A nanobody against a phage head-tail adapter protein

The target is a phage head-tail adapter protein from Bacillota: MINDLLNQDCFIIKTVRDSYGDYIQGDPIHTDCRTSEKFENVKNKAGEEVVSSLRFWLPKDVDINEKNLTDTLIRYHDKDYSIISMQNRIDLMGETLFKVVYV

The starting nanobody is: AVQLQASGGGFVQPGGSLRLSCAASGFTIPIDVMGWFRQAPGKEREFVSYILIIFGVTYYEDSVKGRFTISRDNSKNTVYLQMNSLRAEDTATYYCAAQTFDVLSPTYRDYWGQGTQVTVSS

A model of the two together, with the target as the first chain:
């Protein structure tokens, strides 16, 4: 099964703003993942080229999308990463297989 | 220039075997997926198999499972399709395909080879 390829562990952490304007981190939510340590030039949401140090492959149904990148952290090996960009990884038939996140 | 060069087609009797090759050249960004599609005369092109390059994971259309095996040579930018227990319905032109993702664009791009003919007949 395709999800069996995600043989590592990470956590998704949502940040929210309370009624006083302060940022609060929510509880970490476990997800299966697979990582690749590779420096890559990617574009952030503002269109600027930045260097990503890690690529995460995540299940296609995790709660990460273009609208919540700045509100979402990934915890991996006890480090929290801000998300630079996210893409749906599609196959040759156009079907989404994974989400790919660059940090 | 980017090229996908498919080869290895031919004429074979039912139950026979063929091995297709697809050599990729000219790519400036990594290929994420390589695979095979086929098209018989008068029919739409259909999926056969693909391999996710980074994971080495393979997918097959149901009618070819157990008979066809896709693989990649890590020392060459080449994928193979080993076709065993061939049937008349496997007769088609087989097209190699590759997909890249340019994170800077960002865009997915599909590339297609010229195809190689496989004919299975008595």

Residues are numbered sequentially along each chain, without an antibody numbering scheme. The site includes a target strand, Gln87 to Ile90, that runs into a loop of Asp91, Leu92 and Met93. The nanobody meets this stretch with CDR1, CDR3, Tyr50 of CDR2, and framework residues Phe37 and Phe47. CDR2 also covers a largely hydrophobic patch around target Ile2, Leu5, Trp57, Leu97 and Phe98, while CDR3 reaches target Asn41, Val42 and Glu49.

Every structure and outcome we will discuss is computed, and none has been checked by experiment. Each trial makes one or more swaps in the best design so far, which we will call the template.

Trial 1. Ala98Val, in CDR3, is predicted to be neutral. Alanine only grazes target Leu92, and valine does the same, so the extra bulk seems to find nothing to do at the interface. We keep the starting design.

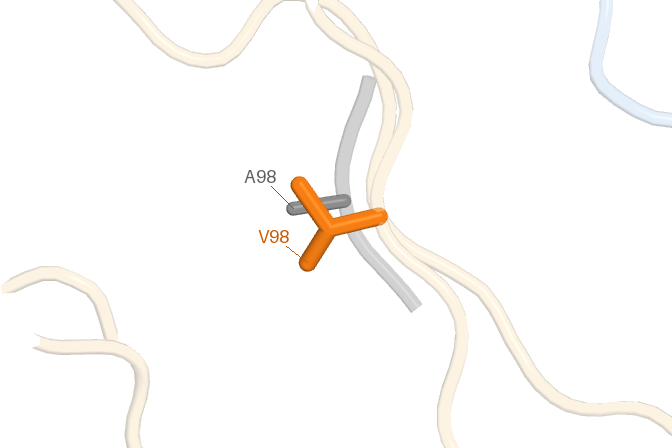
Ala98Val has no target residue near enough to draw; in the close-ups, old side chains are gray, new ones orange and target residues blue. Throughout, dashed lines are the polar contacts of just the one model drawn; the text goes by what most predictions agree on, which may be fewer bonds.

Trial 2. Asp32Leu/Ala97Ser, in CDR1 and CDR3, gives a poorer predicted binder. In the template, Asp32 forms a salt bridge with target Arg89, and Ala97 rests against target Leu92. The variant cannot be placed reliably, so its contacts are unknown. Removing the charge or putting a hydroxyl beside a leucine could each be costly. Neither swap is kept.

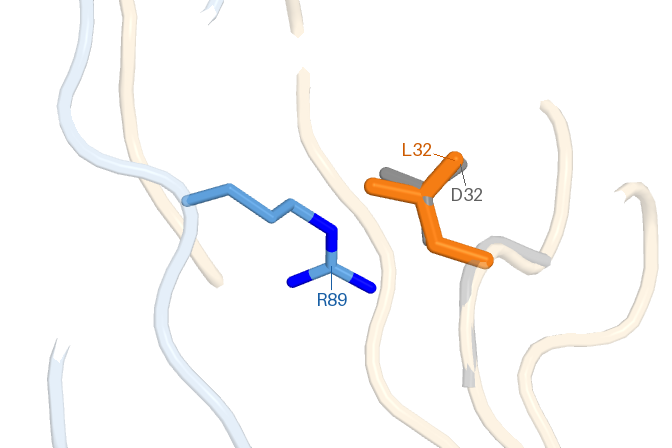
Asp32Leu is shown beside target Arg89, with the variant laid onto the template's pose.

Trial 3. With Tyr108His, in CDR3, the modelled interaction gets stronger. Tyrosine lies against target Arg89 and Ile90 and hydrogen-bonds to the backbone of Asn88, whereas histidine keeps only Ile90. Meanwhile binder Phe101 moves from target Gln87 to Arg89 and Ile90, binder Asp102 gains a backbone hydrogen bond to Gln87, and binder Leu104 loses its own to target Lys43. The smaller ring may let the loop settle differently. His108 joins the template.

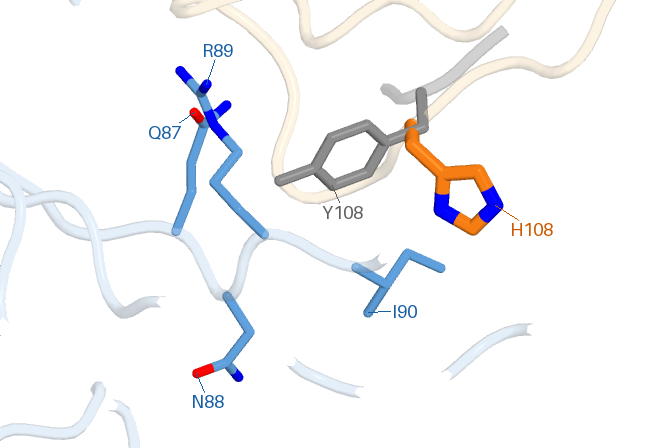
Tyr108His is shown with target Gln87, Asn88, Arg89 and Ile90.

Trial 4. Val33Ile/Val57Ala, in CDR1 and CDR2, brings a predicted gain. Isoleucine keeps valine's contact with target Leu92 and, being a carbon larger, also reaches Asp91. At binder position 57, alanine still touches target Leu5 despite its smaller size. We cannot divide the credit between the swaps, and both go forward.

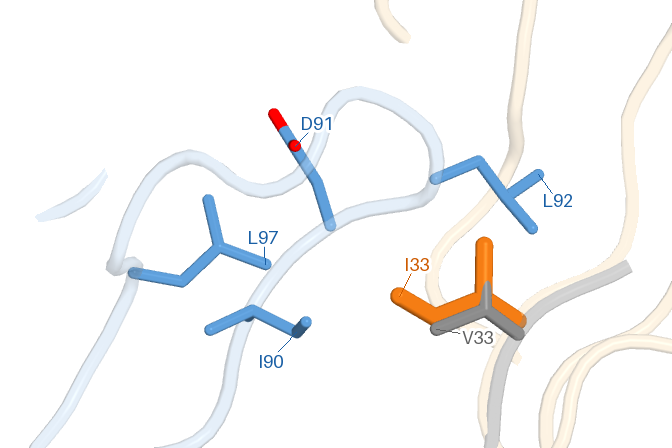
Val33Ile is shown with target Ile90, Asp91, Leu92 and Leu97.

Trial 5. Leu52Phe, in CDR2, is predicted to be deleterious. Leucine sits loosely among target Ile2, Leu5, Leu97 and Phe98, while phenylalanine presses against target Trp57 and Phe98. Closer aromatic contact sounds attractive, but the rigid ring may fit this space less comfortably. Leu52 stays.

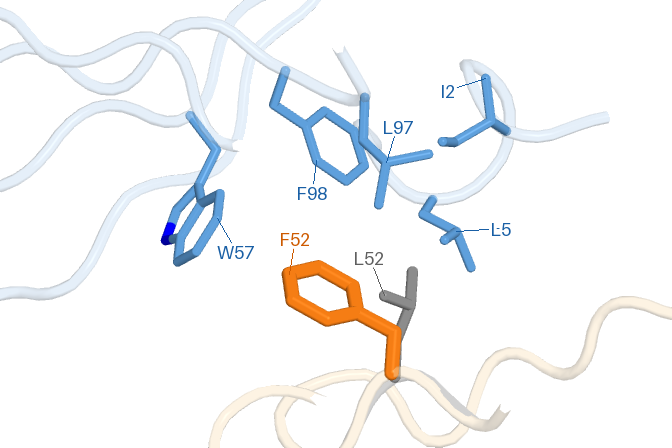
Leu52Phe is shown among target Ile2, Leu5, Trp57, Leu97 and Phe98.

Trial 6. Ile33Leu/Phe55Leu, in CDR1 and CDR2, produces a large predicted loss. Leu33 still meets target Asp91 and Leu92. Leu55 retains target Arg34, Trp57 and Phe98 but no longer reaches Leu5. New contacts from binder Leu52 to target Phe98 and binder Asp110 to target Leu92 do not compensate. Losing the broad ring is a plausible cause, although the altered branching at 33 may contribute. The template stands.

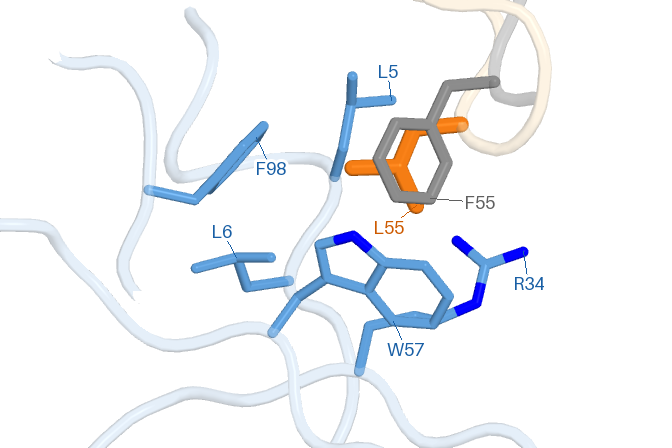
Phe55Leu is shown with target Leu5, Arg34, Trp57 and Phe98.

Trial 7. Ile33Thr, in CDR1, leaves the modelled interaction about the same. Threonine holds on to target Leu92 and lets go of Asp91, while binder Gln99 picks up target Ile90. A small, branched polar residue is tolerated, which suggests that isoleucine's reach to Asp91 is not essential. We continue with Ile33.

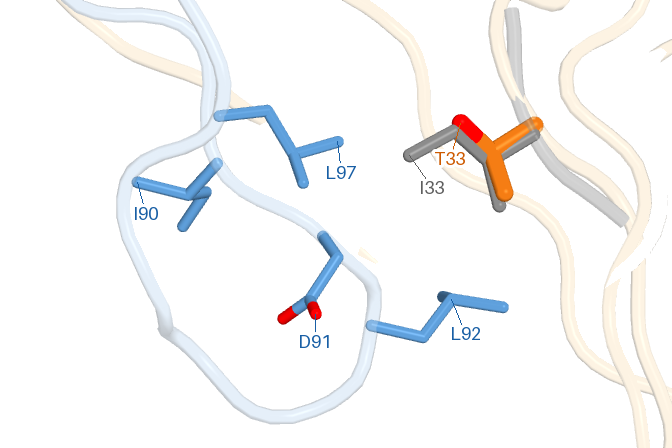
Ile33Thr is shown with target Ile90, Asp91, Leu92 and Leu97.

Trial 8. Phe55Asn, in CDR2, makes a far poorer predicted binder. Phenylalanine spans target Leu5, Arg34, Trp57 and Phe98, and with asparagine no dependable binding position emerges. Here the swap stands alone, and we can infer that a short polar amide is a poor substitute for a ring on this mostly nonpolar surface. Phe55 stays.

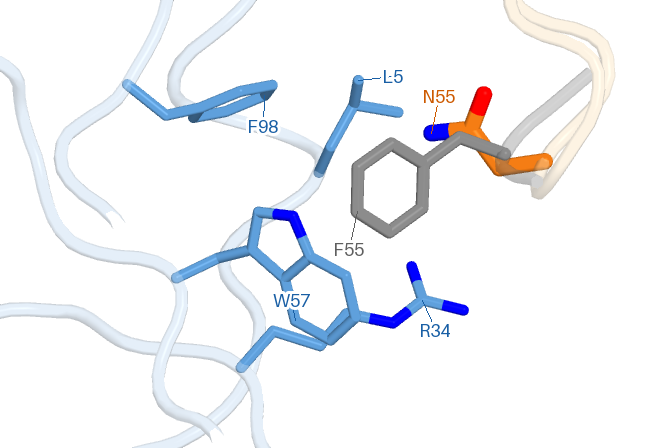
Phe55Asn, laid onto the template's pose, is shown with target Leu5, Arg34, Trp57 and Phe98.

Trial 9. With Ile54Leu/Leu104Arg/His108Leu, across CDR2 and CDR3, the modelled interaction gets much weaker. Positions 54 and 108 keep their respective target partners, Trp57 and Ile90. Arg104 trades leucine's packing against target Asn41, Val42 and Glu49 for a salt bridge with Glu49. Binder Phe101 shifts from Ile90 to target Gln87, and binder Asp102 and Ser105 lose their backbone hydrogen bonds to Gln87. The salt bridge may not repay the lost packing, but no swap is isolated. All three are dropped.

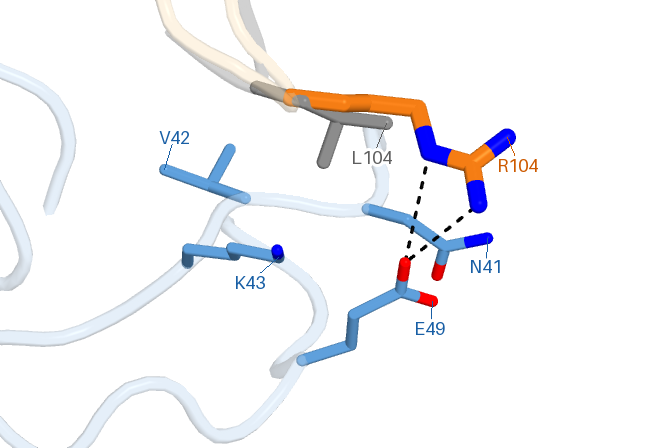
Leu104Arg is shown with target Asn41, Val42, Lys43 and Glu49.

Trial 10. Ala97Phe/Asp110Ile, both in CDR3, results in a predicted loss. Both new side chains lean on target Leu92, which alanine already contacted and aspartate only brushed. However, binder Ile33 loses Leu92, binder Ala57 loses target Leu5, and binder Gln99 moves its hydrogen bond from the backbone of target Asp91 to that of Ile90. Added bulk around Leu92 may displace existing partners. We keep the template.

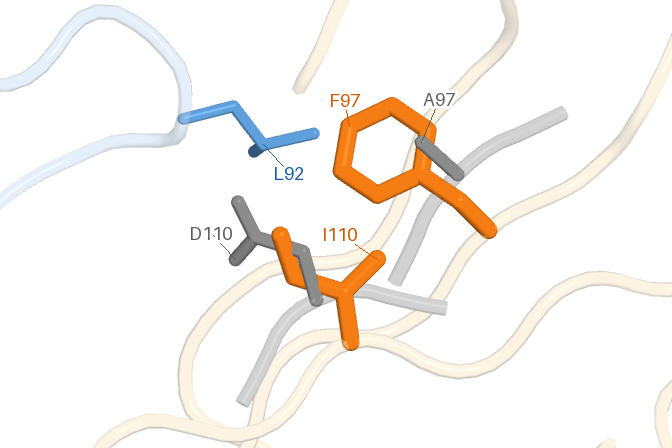
Ala97Phe and Asp110Ile are shown around target Leu92.

Trial 11. Ile33Phe/Gly35Ile, both in CDR1, is predicted to be strongly deleterious. In the template, Ile33 contacts target Asp91 and Leu92, and Gly35 lies just within reach of Leu92. The variant yields no trustworthy complex. Crowding is a reasonable guess when two nearby side chains grow together, but we have no contacts to confirm it. Neither is kept.

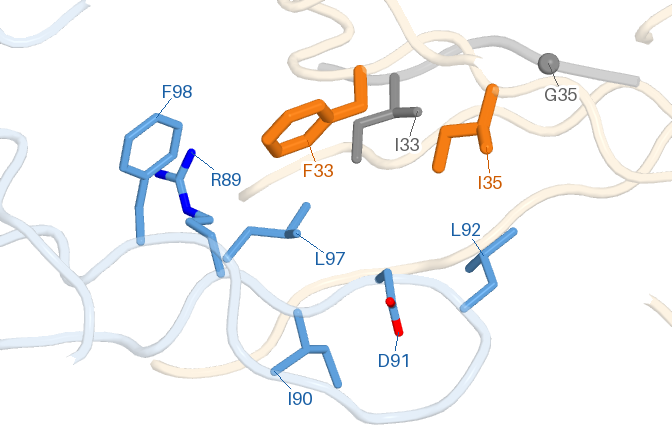
Ile33Phe and Gly35Ile are shown with target Arg89 to Leu92, Leu97 and Phe98.

Trial 12. Leu52Asn, in CDR2, causes a large predicted loss. Leucine only skims target Ile2, Leu5, Leu97 and Phe98, yet with asparagine the nanobody's placement becomes uncertain. Taken with trial 5, this suggests a need for a medium-sized aliphatic residue, perhaps to shield the patch or support the loop. Leu52 remains.

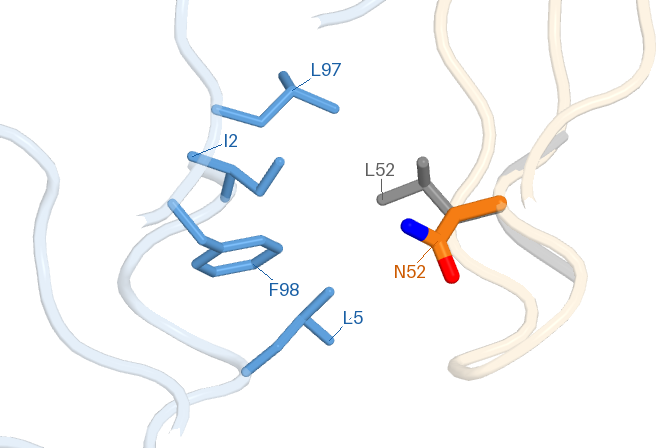
Leu52Asn is shown with target Ile2, Leu5, Leu97 and Phe98.

Trial 13. Gln99Ala/Thr107Lys/Asp110Val, all in CDR3, weakens the modelled interaction. Gln99 hydrogen-bonds to the backbone of target Asp91 and lies against Leu92; alanine loses the bond and hardly reaches the leucine. Binder Tyr50 also loses its hydrogen bond to Asp91. Val110 makes firmer contact with Leu92, and position 107 has no consistent partner before or after. Shortening residue 99 is a plausible but unproven cause. The template is unchanged.

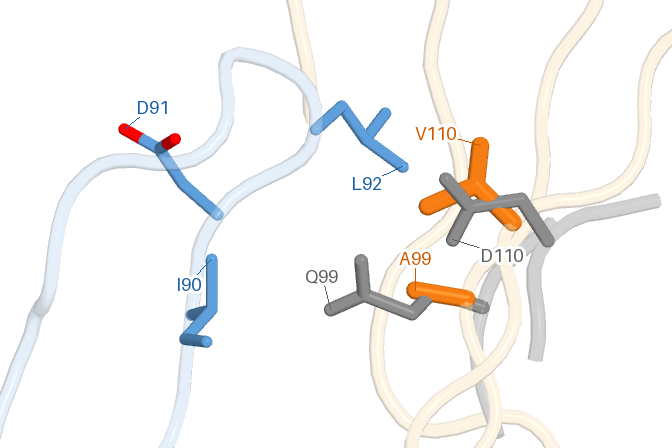
Gln99Ala and Asp110Val are shown with target Ile90, Asp91 and Leu92.

Trial 14. Asp32Glu/Ile54Glu, in CDR1 and CDR2, gives a better predicted binder. Glu32 preserves the salt bridge with target Arg89, while Glu54 largely gives up isoleucine's contact with target Trp57. In CDR3, Phe101 and Pro106 now meet target Gln87 and His108 meets Arg89, although Phe101 leaves target Ile90 and the backbone bonds to Gln87 go. The longer acid at 32 may offer better reach, and an acid at 54 may suit nearby target Arg55. Both enter the template, with the credit undivided.

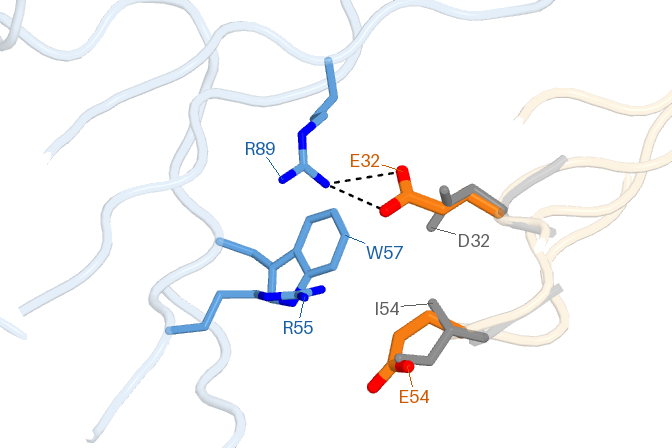
Asp32Glu and Ile54Glu are shown with target Arg55, Trp57 and Arg89.

Trial 15. Gln99Leu, in CDR3, is predicted to be deleterious. Leucine lies along target Ile90, Asp91 and Leu92, but cannot make glutamine's hydrogen bond to the Asp91 backbone. Binder His108 also loses target Arg89 and a hydrogen bond to the Ile90 backbone. These losses apparently outweigh a new hydrogen bond from binder Glu54 to target Ser36, and binder Phe101 moves back to Ile90. The template keeps Gln99.

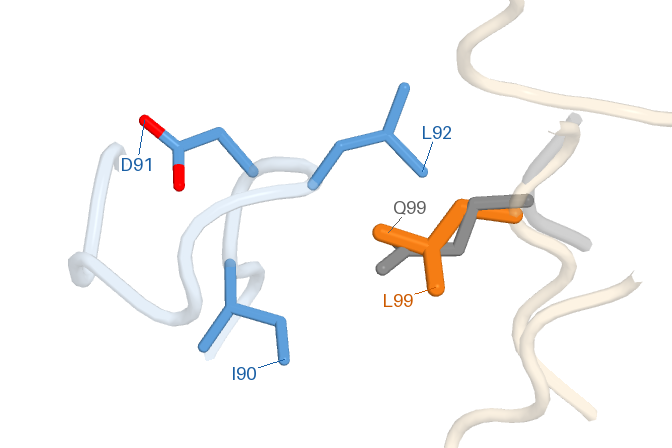
Gln99Leu is shown with target Ile90, Asp91 and Leu92.

Trial 16. With Gln99Leu/Pro106Asp/Asp110Leu, all in CDR3, the modelled interaction gets stronger. Leu99 contacts target Ile90 in place of Asp91 and Leu92. Asp106 loosens proline's contact with target Gln87, and position 110 still only grazes Leu92. Binder Glu32 gains target Trp57, and binder Phe55 loses target Phe98. Binder Tyr50 gains target Ile2 and Leu92 while losing Met93 and its hydrogen bond to Asp91. Since Gln99Leu alone is a predicted loss, one or both companions make the difference, though the contacts do not show how. All three go forward.

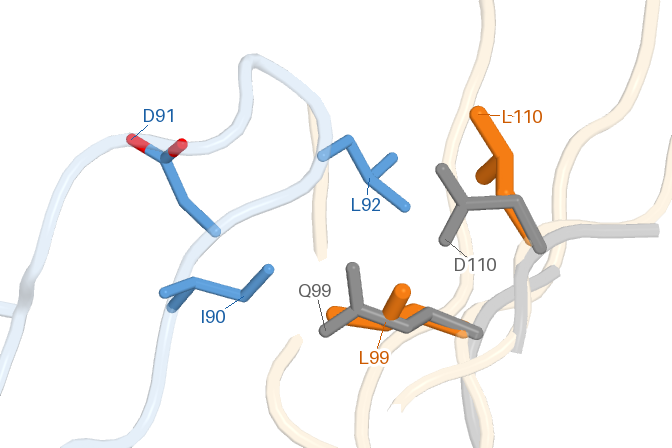
Gln99Leu and Asp110Leu are shown with target Ile90, Asp91 and Leu92.

Trial 17. Tyr59Phe/Leu104Tyr, in CDR2 and CDR3, yields a poorer predicted binder. Either ring at 59 rests on target Ile2. Tyr104 keeps target Asn41 and Glu49, adds a hydrogen bond to Glu49, and exchanges Val42 for Lys43. Contacts also reshuffle around CDR2, where Tyr50 loses target Ile2 and Leu97. As in trial 9, leaving Val42 may be the cost, but other swaps cloud both comparisons. Neither swap is kept.

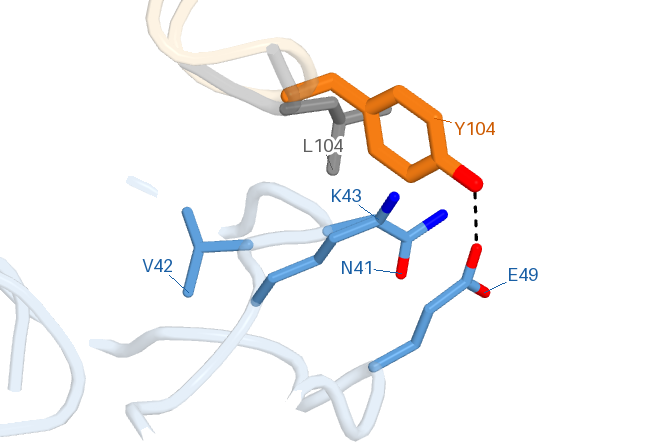
Leu104Tyr is shown with target Asn41, Val42, Lys43 and Glu49.

Trial 18. Gly35Glu/Phe55Tyr, in CDR1 and CDR2, brings a large predicted loss. Tyr55 keeps target Leu5, Arg34 and Trp57 and adds a hydrogen bond to target Arg55. Glu35 puts a charged side chain against target Leu92, which glycine scarcely reached. CDR3 gains some contacts, but binder Phe47 loses target Met93 and binder Tyr50 loses target Asp91. Burying an acid beside leucine seems the likelier problem, though we cannot clear the tyrosine. Both are discarded.

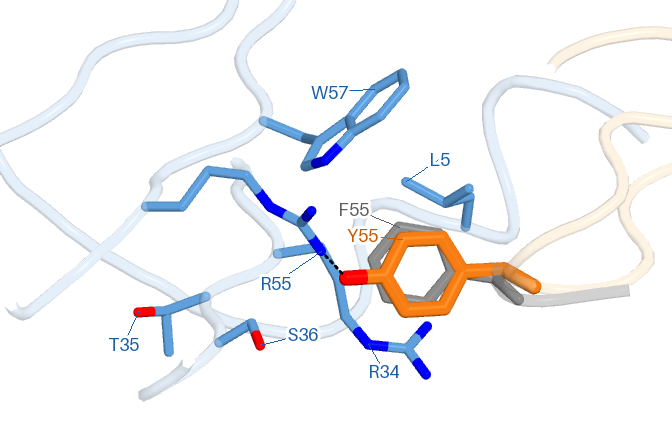
Phe55Tyr is shown with target Leu5, Arg34, Ser36, Arg55 and Trp57.

The best design overall is the template from trial 16, a far better predicted binder than the start, with a confidently modelled interface. It carries Asp32Glu/Val33Ile/Ile54Glu/Val57Ala/Gln99Leu/Pro106Asp/Tyr108His/Asp110Leu.

Its sequence is: AVQLQASGGGFVQPGGSLRLSCAASGFTIPIEIMGWFRQAPGKEREFVSYILIEFGATYYEDSVKGRFTISRDNSKNTVYLQMNSLRAEDTATYYCAALTFDVLSDTHRLYWGQGTQVTVSS

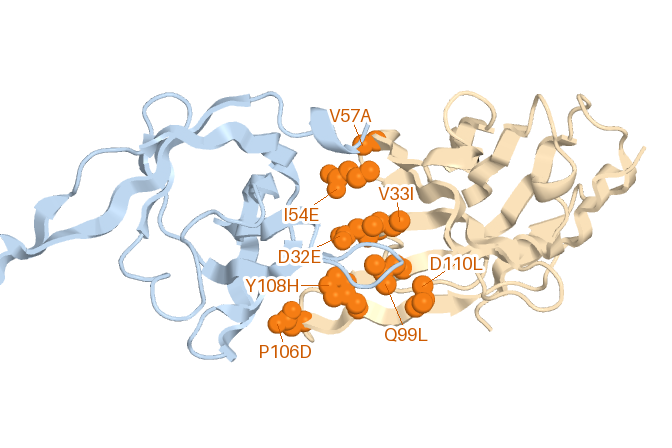
The final complex is shown with the target pale blue, the binder pale orange and the side chains that differ from the start as orange spheres.

So what does this target want? Around its Leu92 and Met93, the predictions favor a mostly hydrophobic cradle of binder Ile33, Phe37, Phe47, Tyr50 and Ala97, with threonine tolerated at 33 and glycine left at 35. On the patch around target Ile2, Leu5 and Trp57, they favor leucine at binder position 52 and phenylalanine at 55, where single swaps to asparagine cause large predicted losses.

They also favor acids facing the target's arginines: in the final model, binder Glu32 pairs with Arg89, and binder Glu54 pairs with Arg55 and hydrogen-bonds to target Ser36. In CDR3, Phe101 and His108 line the target strand from Gln87 to Ile90, with histidine preferred to tyrosine and ultimately making the backbone bond to Asn88 as well. Aliphatic binder Val103 and Leu104 cover target Val42, while leucine at 99 is favored only alongside the swaps at 106 and 110.

The predictions argue against a small polar residue at binder position 52 or 55, and against phenylalanine at 52. Less certainly, because the swaps come in groups, they disfavor bulk or charge at 35, bulk at 97, removing the acid at 32, and trading leucine's packing at 104 for a polar bond to target Glu49.